The target is a bacterial lysozyme inhibitor LprI-like N-terminal domain-containing protein.

Target sequence: MSSFRHVVIAGLMAAIVQPVLAADEGLSQTFATCMDQAGGVTPSMVECMNAETERQDVRLNKTYKDIMAGLSPERKKQLQEAQRLWLKYRKANCDFYYDPDGGTIARVSANDCFMSATAARAKELEAFKQQE

Starting binder, a nanobody numbered sequentially along its chain: QVQLVESGGGLVQPGGSLRLSCAASGFTINWYNHYWVRQAPGKGPEWLSHMSISGSTIKYTDSVKGRFTISRDNAKNTLYLQMNSLKPDDTAVYYCVAREGSDLEELYWGQGTQVTVSS

Predicted structure:
Amino acid sequence: MSSFRHVVIAGLMAAIVQPVLAADEGLSQTFATCMDQAGGVTPSMVECMNAETERQDVRLNKTYKDIMAGLSPERKKQLQEAQRLWLKYRKANCDFYYDPDGGTIARVSANDCFMSATAARAKELEAFKQQE
Amino acid sequence: QVQLVESGGGLVQPGGSLRLSCAASGFTINWYNHYWVRQAPGKGPEWLSHMSISGSTIKYTDSVKGRFTISRDNAKNTLYLQMNSLKPDDTAVYYCVAREGSDLEELYWGQGTQVTVSS
Repeated sequence: MSSFRHVVIAGLMAAIVQPVLAADEGLSQTFATCMDQAGGVTPSMVECMNAETERQDVRLNKTYKDIMAGLSPERKKQLQEAQRLWLKYRKANCDFYYDPDGGTIARVSANDCFMSATAARAKELEAFKQQE
Repeated sequence: QVQLVESGGGLVQPGGSLRLSCAASGFTINWYNHYWVRQAPGKGPEWLSHMSISGSTIKYTDSVKGRFTISRDNAKNTLYLQMNSLKPDDTAVYYCVAREGSDLEELYWGQGTQVTVSS
């Protein structure tokens, strides 16, 4: 008579504060504070994300303009084309996250996608600028 | 299939009020900068109002400041223009416009709604 015991190690996943939203993409401390104050309430979280998207858009446009000012005409055309394609990709990709049947979770996911993609692109262009 | 559809135009007497709506489909309205633009017969377009992505920055041209109010309802995916104290000079076709935040973005225009202010 043998009994098999499945030991589920319920490891206490330490609630690591998720700095990914703030550290990896350069999301602001203002965003982190806003999300804490939102307390998981969907309309409040979306407001935080929209405000951060606006900040990240400013960051992105500044870096883009700084790079463009130093490029040859041929290189300007290349970056402009890449940026136009990236804008279309961001919309299409984040629209996919906005599942019409997904309720409030889909709204949060889509807005997070748009915010995070904007921040990631700004970071990518900043890295390019710094290599000069 | 990005669409902006204006409604709420019509005939109104001087001093009256109208509320224009701009229903968005095929995109999420709070990801974009928004504008109201009007074009009167025989005149160039006039950019009336701007709302930023967050809704925190709102600007008006002097001709409408204090009379017109831009607003947005994200849950309804709809932009609004409340127009008060209307004058005959406000007679125009009114358009809502969406712009992506990048300097390279395309503008998305609605089809327009007619506002006529006359006695």

Nothing here has been measured; all structures and binding effects are computed predictions.

## Positions 53 and 104

Is predicted binding enhanced by the binder variant Ile53Asn + Leu104Glu? No, it is diminished, and the starting design remains the reference. In CDR2, Asn53 loses isoleucine's backbone hydrogen bond to target Glu54. In CDR3, Glu104 gains hydrogen bonds to target Tyr64 and Gln80 and a salt bridge to Arg84, but gives up leucine's contact with target Leu87. Either loss could outweigh the polar gains.

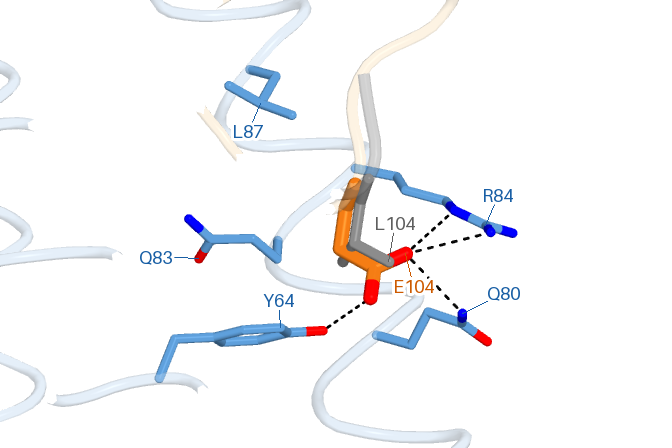
Leu104Glu near target Tyr64, Gln80, Arg84 and Leu87, with the old side chain gray, the new one orange and target residues blue. The close-ups each come from a single predicted structure, whose polar contacts are dashed; the text counts only contacts that most of the models share.

## Position 31

Does Trp31Tyr strengthen, weaken or preserve binding? It weakens it greatly, by this estimate. Trp31 in CDR1 rests against target Cys94, Ala110, Asn111 and Phe114 and hydrogen-bonds to Asn111. With tyrosine, the binder cannot be placed reliably, suggesting that a smaller ring cannot reproduce the indole's fit.

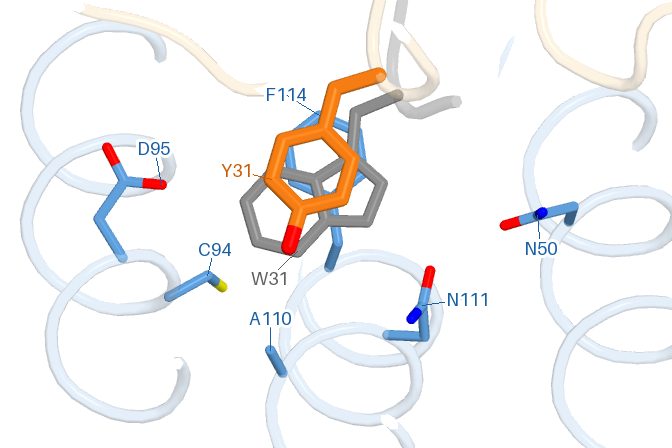
Trp31Tyr beside target Cys94, Ala110, Asn111 and Phe114.

## Positions 53, 54 and 105

Does Ile53Lys + Ser54Arg + Glu105Ile compromise predicted binding? Yes, severely. Binder Ile53 and Ser54 both hydrogen-bond to target Glu54, while CDR3's Glu105 has no consistent partner. The variant has no dependable binding arrangement. Long, positive side chains may crowd CDR2 despite the nearby acid, though no replacement is isolated.

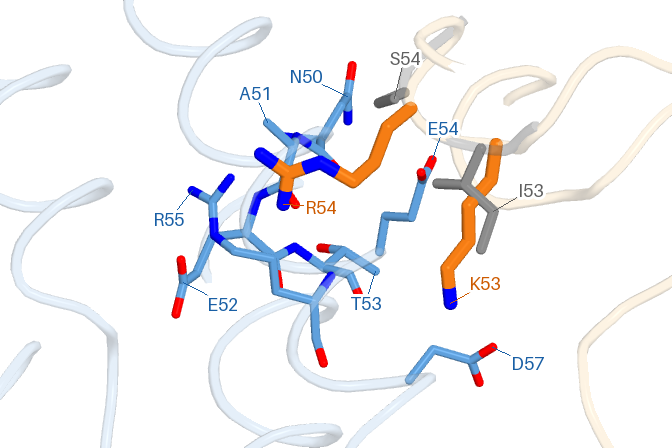
Ser54Arg and Ile53Lys, overlaid on the earlier design's pose, near target Asn50, Glu54 and Arg55.

## Position 53

Is Ile53Pro predicted to bind better than, worse than or the same as the reference? Much worse. Isoleucine's backbone hydrogen bond to target Glu54 gives way to a glancing contact. Proline lacks a backbone NH and restricts the loop's shape, either of which could explain this.

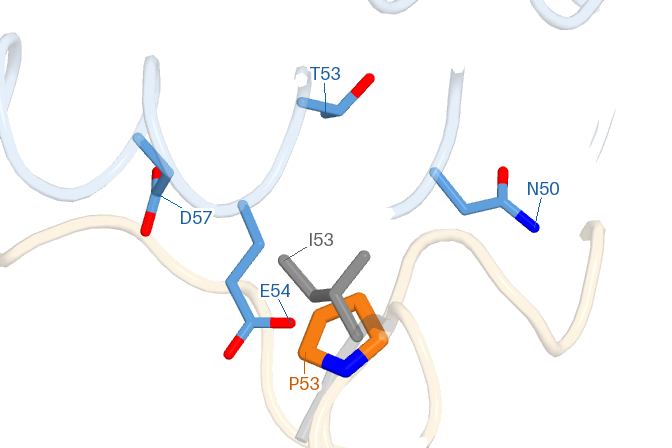
Ile53Pro near target Asn50, Glu54 and Asp57.

## Positions 26 and 55

Say we engineer Gly26Ser + Gly55Glu into the binder: gain, loss or no real change? No real change is predicted, so the reference stands. Ser26 in CDR1 keeps the backbone hydrogen bond to target Lys91, and CDR2's Glu55 only grazes target Glu54, as glycine does. Neither new side chain appears to contribute much.

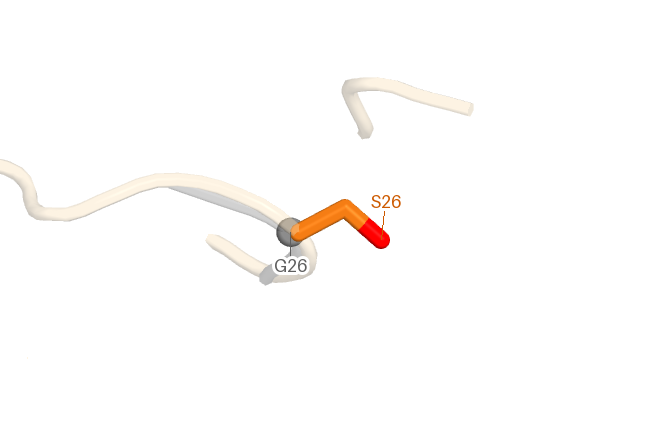
Gly26Ser, with no target residue close enough to be drawn.

## Position 100

Can Glu100Asp be regarded as beneficial for engaging the target? Yes, it is predicted to help, and it becomes the reference. This CDR3 residue stays against target Leu87 and adds a salt bridge to Arg90, while binder Ile53 settles against target Glu54. The shorter acid seems better placed for Arg90 in this loop arrangement.

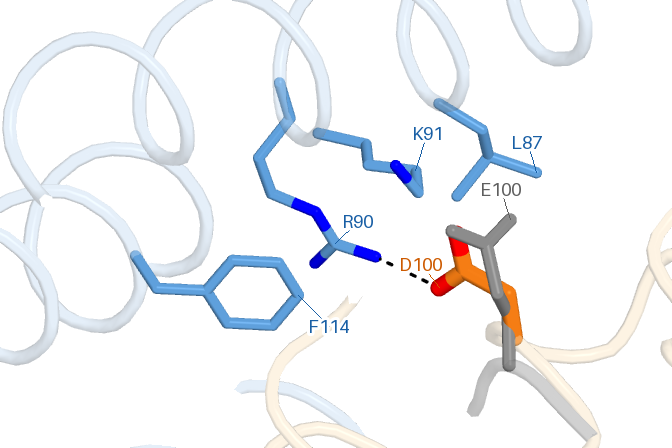
Glu100Asp beside target Leu87, Arg90 and Lys91.

## Positions 28, 33 and 101

Is predicted binding enhanced by Thr28Pro + Asn33His + Gly101Ala? No, it is sharply diminished. In CDR1, Pro28 gains contact with target Tyr98, while His33, like CDR3's Ala101, remains only marginally in touch with target Asp57. Binder Ser102 loses its hydrogen bond to target Asn61, and Trp31 fits less closely against target Asn111. Added bulk may displace the loops, but the cause is unresolved.

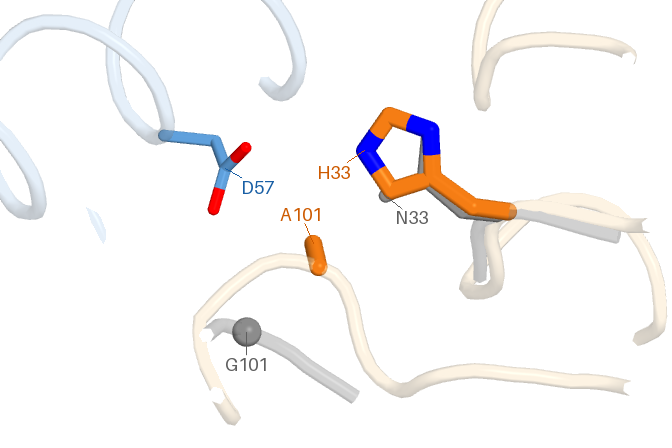
Gly101Ala and Asn33His near target Asp57.

## Position 101

Does Gly101Ala alone strengthen, weaken or preserve binding? It weakens it, by this estimate. Glycine merely brushes target Asp57 and Asn61, whereas alanine leans on target Leu87. That added contact does not explain the decline; perhaps the loop needs glycine's flexibility while Asp100 is its neighbor.

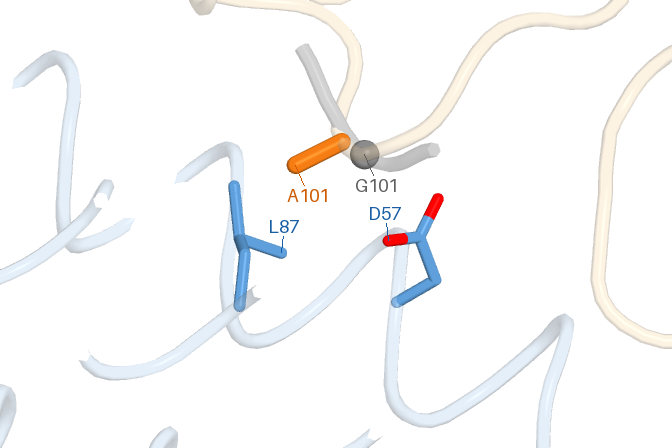
Gly101Ala with target Asp57 and Leu87.

## Positions 28, 100 and 101

Does Thr28Pro + Asp100Glu + Gly101Ala compromise predicted binding? It doesn't; it strengthens it, and this variant becomes the reference. The restored Glu100 keeps the salt bridge to target Arg90. Ala101 now meets target Phe114 and hydrogen-bonds to Arg90 through its backbone, while binder Ser102 nestles against target Leu60 and Trp86. Pro28 has no lasting contact, and binder Gly26 releases target Lys91. CDR3 appears to reseat, so alanine's value probably depends on the accompanying residues.

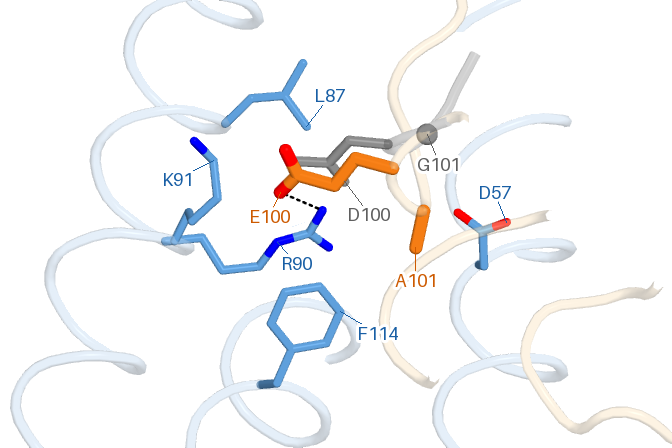
Asp100Glu and Gly101Ala near target Leu87, Arg90 and Phe114.

## Position 32

Is Tyr32His predicted to bind better than, worse than or the same as the reference? About the same, and it is not kept. Both rings at this CDR1 position only skim target Lys91, so little seems to be gained or lost.

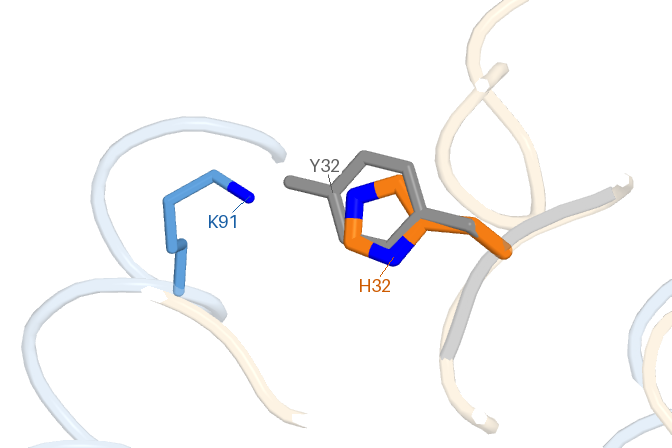
Tyr32His beside target Lys91.

## Position 104

Say we introduce Leu104Lys: gain, loss or no real change in binding? A large predicted loss. In the reference, Leu104 lies against target Tyr64 and Lys65; with lysine, no trustworthy complex emerges. A positive charge probably suits neither this nonpolar contact nor the neighboring target lysine.

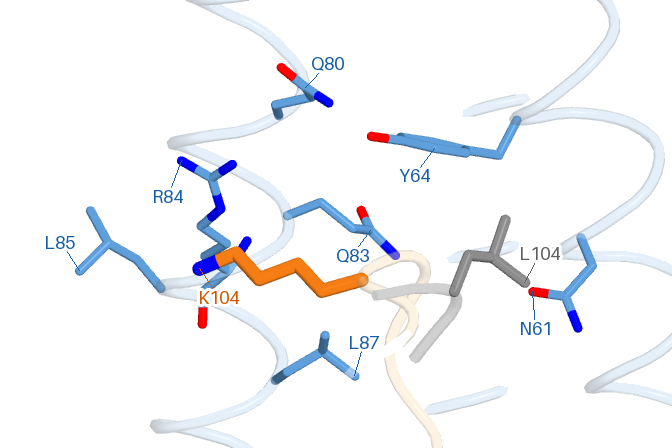
Leu104Lys, overlaid on the earlier design's pose, near target Tyr64, Gln83 and Arg84.

## Positions 56 and 104

Can Ser56Pro + Leu104Thr be regarded as beneficial? No, it is predicted to be highly detrimental. Pro56 in CDR2 loses serine's hydrogen bond to target Glu54, and the shorter, more polar Thr104 no longer holds target Tyr64 and Lys65. Binder Arg72 also loses its hydrogen bond to target Asn50. Either replacement could be responsible.

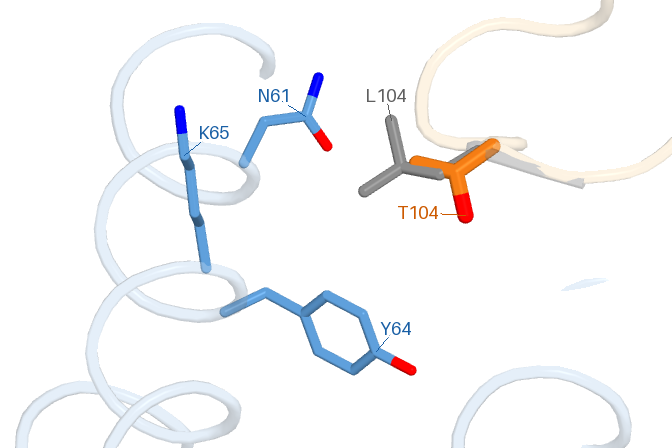
Leu104Thr near target Asn61, Tyr64 and Lys65.

## Positions 52, 53 and 54

Is predicted binding enhanced by Ser52Gly + Ile53Gly + Ser54Arg? No, it is greatly diminished. Arg54 forms a salt bridge with target Glu54 but approaches the like-charged target Arg55. Meanwhile, binder positions 52, 53 and 56 lose their hydrogen bonds to Glu54, and Gly53 loses isoleucine's contact with target Asp57. The salt bridge seems a poor substitute for this network.

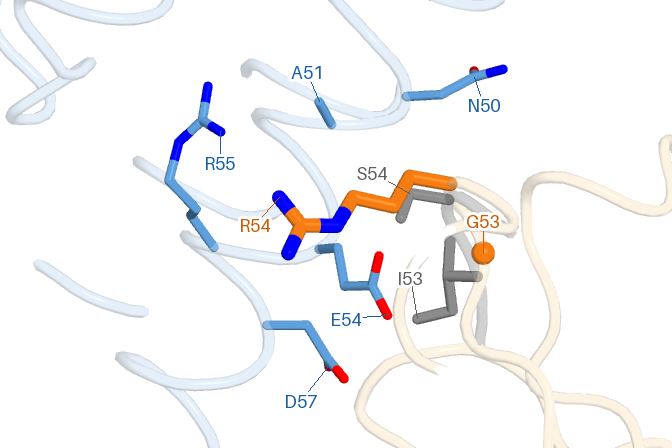
Ser54Arg and Ile53Gly near target Glu54, Arg55 and Asp57.

## Positions 32 and 55

Does Tyr32Phe + Gly55Ala strengthen, weaken or preserve binding? It strengthens it, by this estimate, and becomes the reference. Phe32 rests against target Lys91, which tyrosine only skims, and binder Trp31 gains contact with target Asp95. Ala55 remains peripheral to target Glu54. The less polar ring may suit lysine's hydrocarbon stem, although alanine could also help by steadying CDR2.

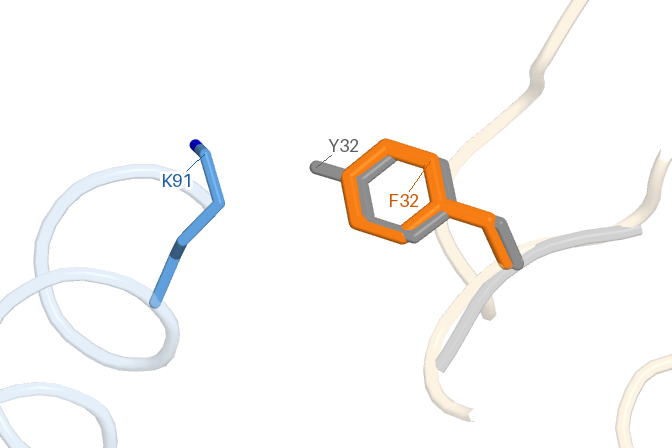
Tyr32Phe beside target Lys91.

## Positions 100 and 105

Does Glu100Val + Glu105Gln compromise predicted binding? Yes, badly. Val100 touches target Phe114 but forfeits salt bridges to Arg90 and Lys91. Gln105 loses glutamate's hydrogen bond to target Gln80 and salt bridge to Arg84. Binder Phe32 also leaves target Lys91. This basic surface appears to favor acids, though their separate contributions are unknown.

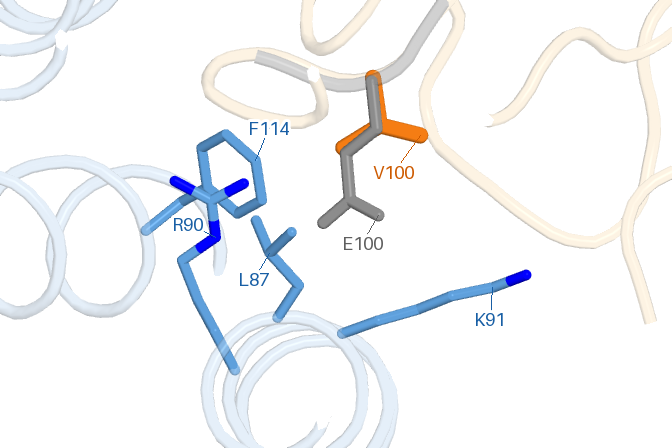
Glu100Val near target Arg90, Lys91 and Phe114.

## Positions 31, 103 and 104

Is Trp31Met + Asp103Arg + Leu104Tyr predicted to bind better than, worse than or the same as the reference? Far worse. In the reference, Trp31 covers the target patch around Phe114, Asp103 touches target Leu87, and Leu104 meets target Tyr64 and Lys65. The variant's placement is too uncertain to assign contacts. Losing the indole is a plausible cause, given Trp31Tyr, but the charge reversal and bulkier Tyr104 may contribute.

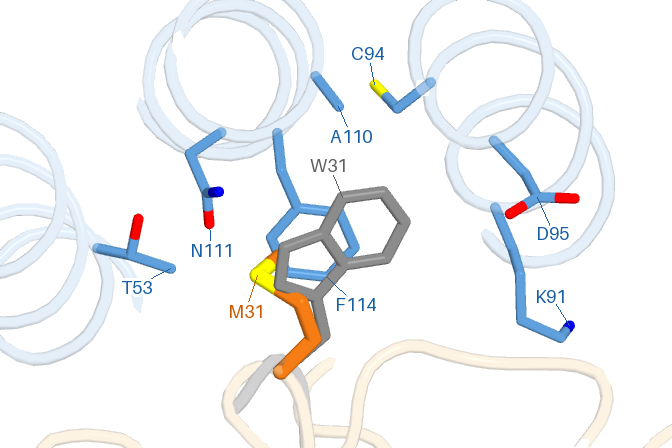
Trp31Met, overlaid on the earlier design's pose, near target Cys94, Asn111 and Phe114.

## What the predictions favor

The best design carries Thr28Pro + Tyr32Phe + Gly55Ala + Gly101Ala. It has a confidently modelled interface and is predicted to bind far better than the start.

Its sequence: QVQLVESGGGLVQPGGSLRLSCAASGFPINWFNHYWVRQAPGKGPEWLSHMSISASTIKYTDSVKGRFTISRDNAKNTLYLQMNSLKPDDTAVYYCVAREASDLEELYWGQGTQVTVSS

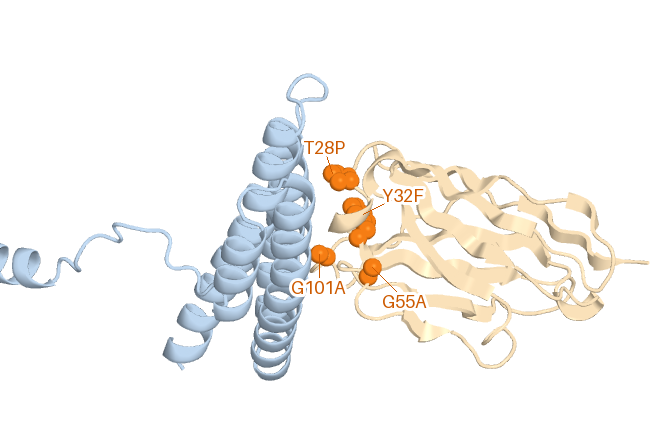
The whole final complex, with the target pale blue, the binder pale orange and side chains that differ from the start as orange spheres.

In CDR1, the predictions favor tryptophan at 31, against target Cys94, Asp95, Ala110 and Phe114 and hydrogen-bonded to Asn111. Phe32 against target Lys91 and Pro28 against target Tyr98 accompany it, though neither is tested alone. In CDR2, they favor serines at 52, 54 and 56, which join the Ile53 backbone in hydrogen-bonding to target Glu54.

In CDR3, they favor acids at 100 and 105, facing target Arg90, Lys91 and Arg84, and nonpolar leucine at 104, against target Tyr64 and Lys65. Small residues at 101 and 102 fit near target Phe114, Leu60 and Trp86, with Ala101 favored only alongside Glu100 and Pro28.

The predictions argue against a smaller side chain at 31, proline at 53 and lysine at 104. Less directly, they warn against arginine at 54, removing the CDR3 acids, and trading established hydrogen bonds or nonpolar contacts for a new salt bridge.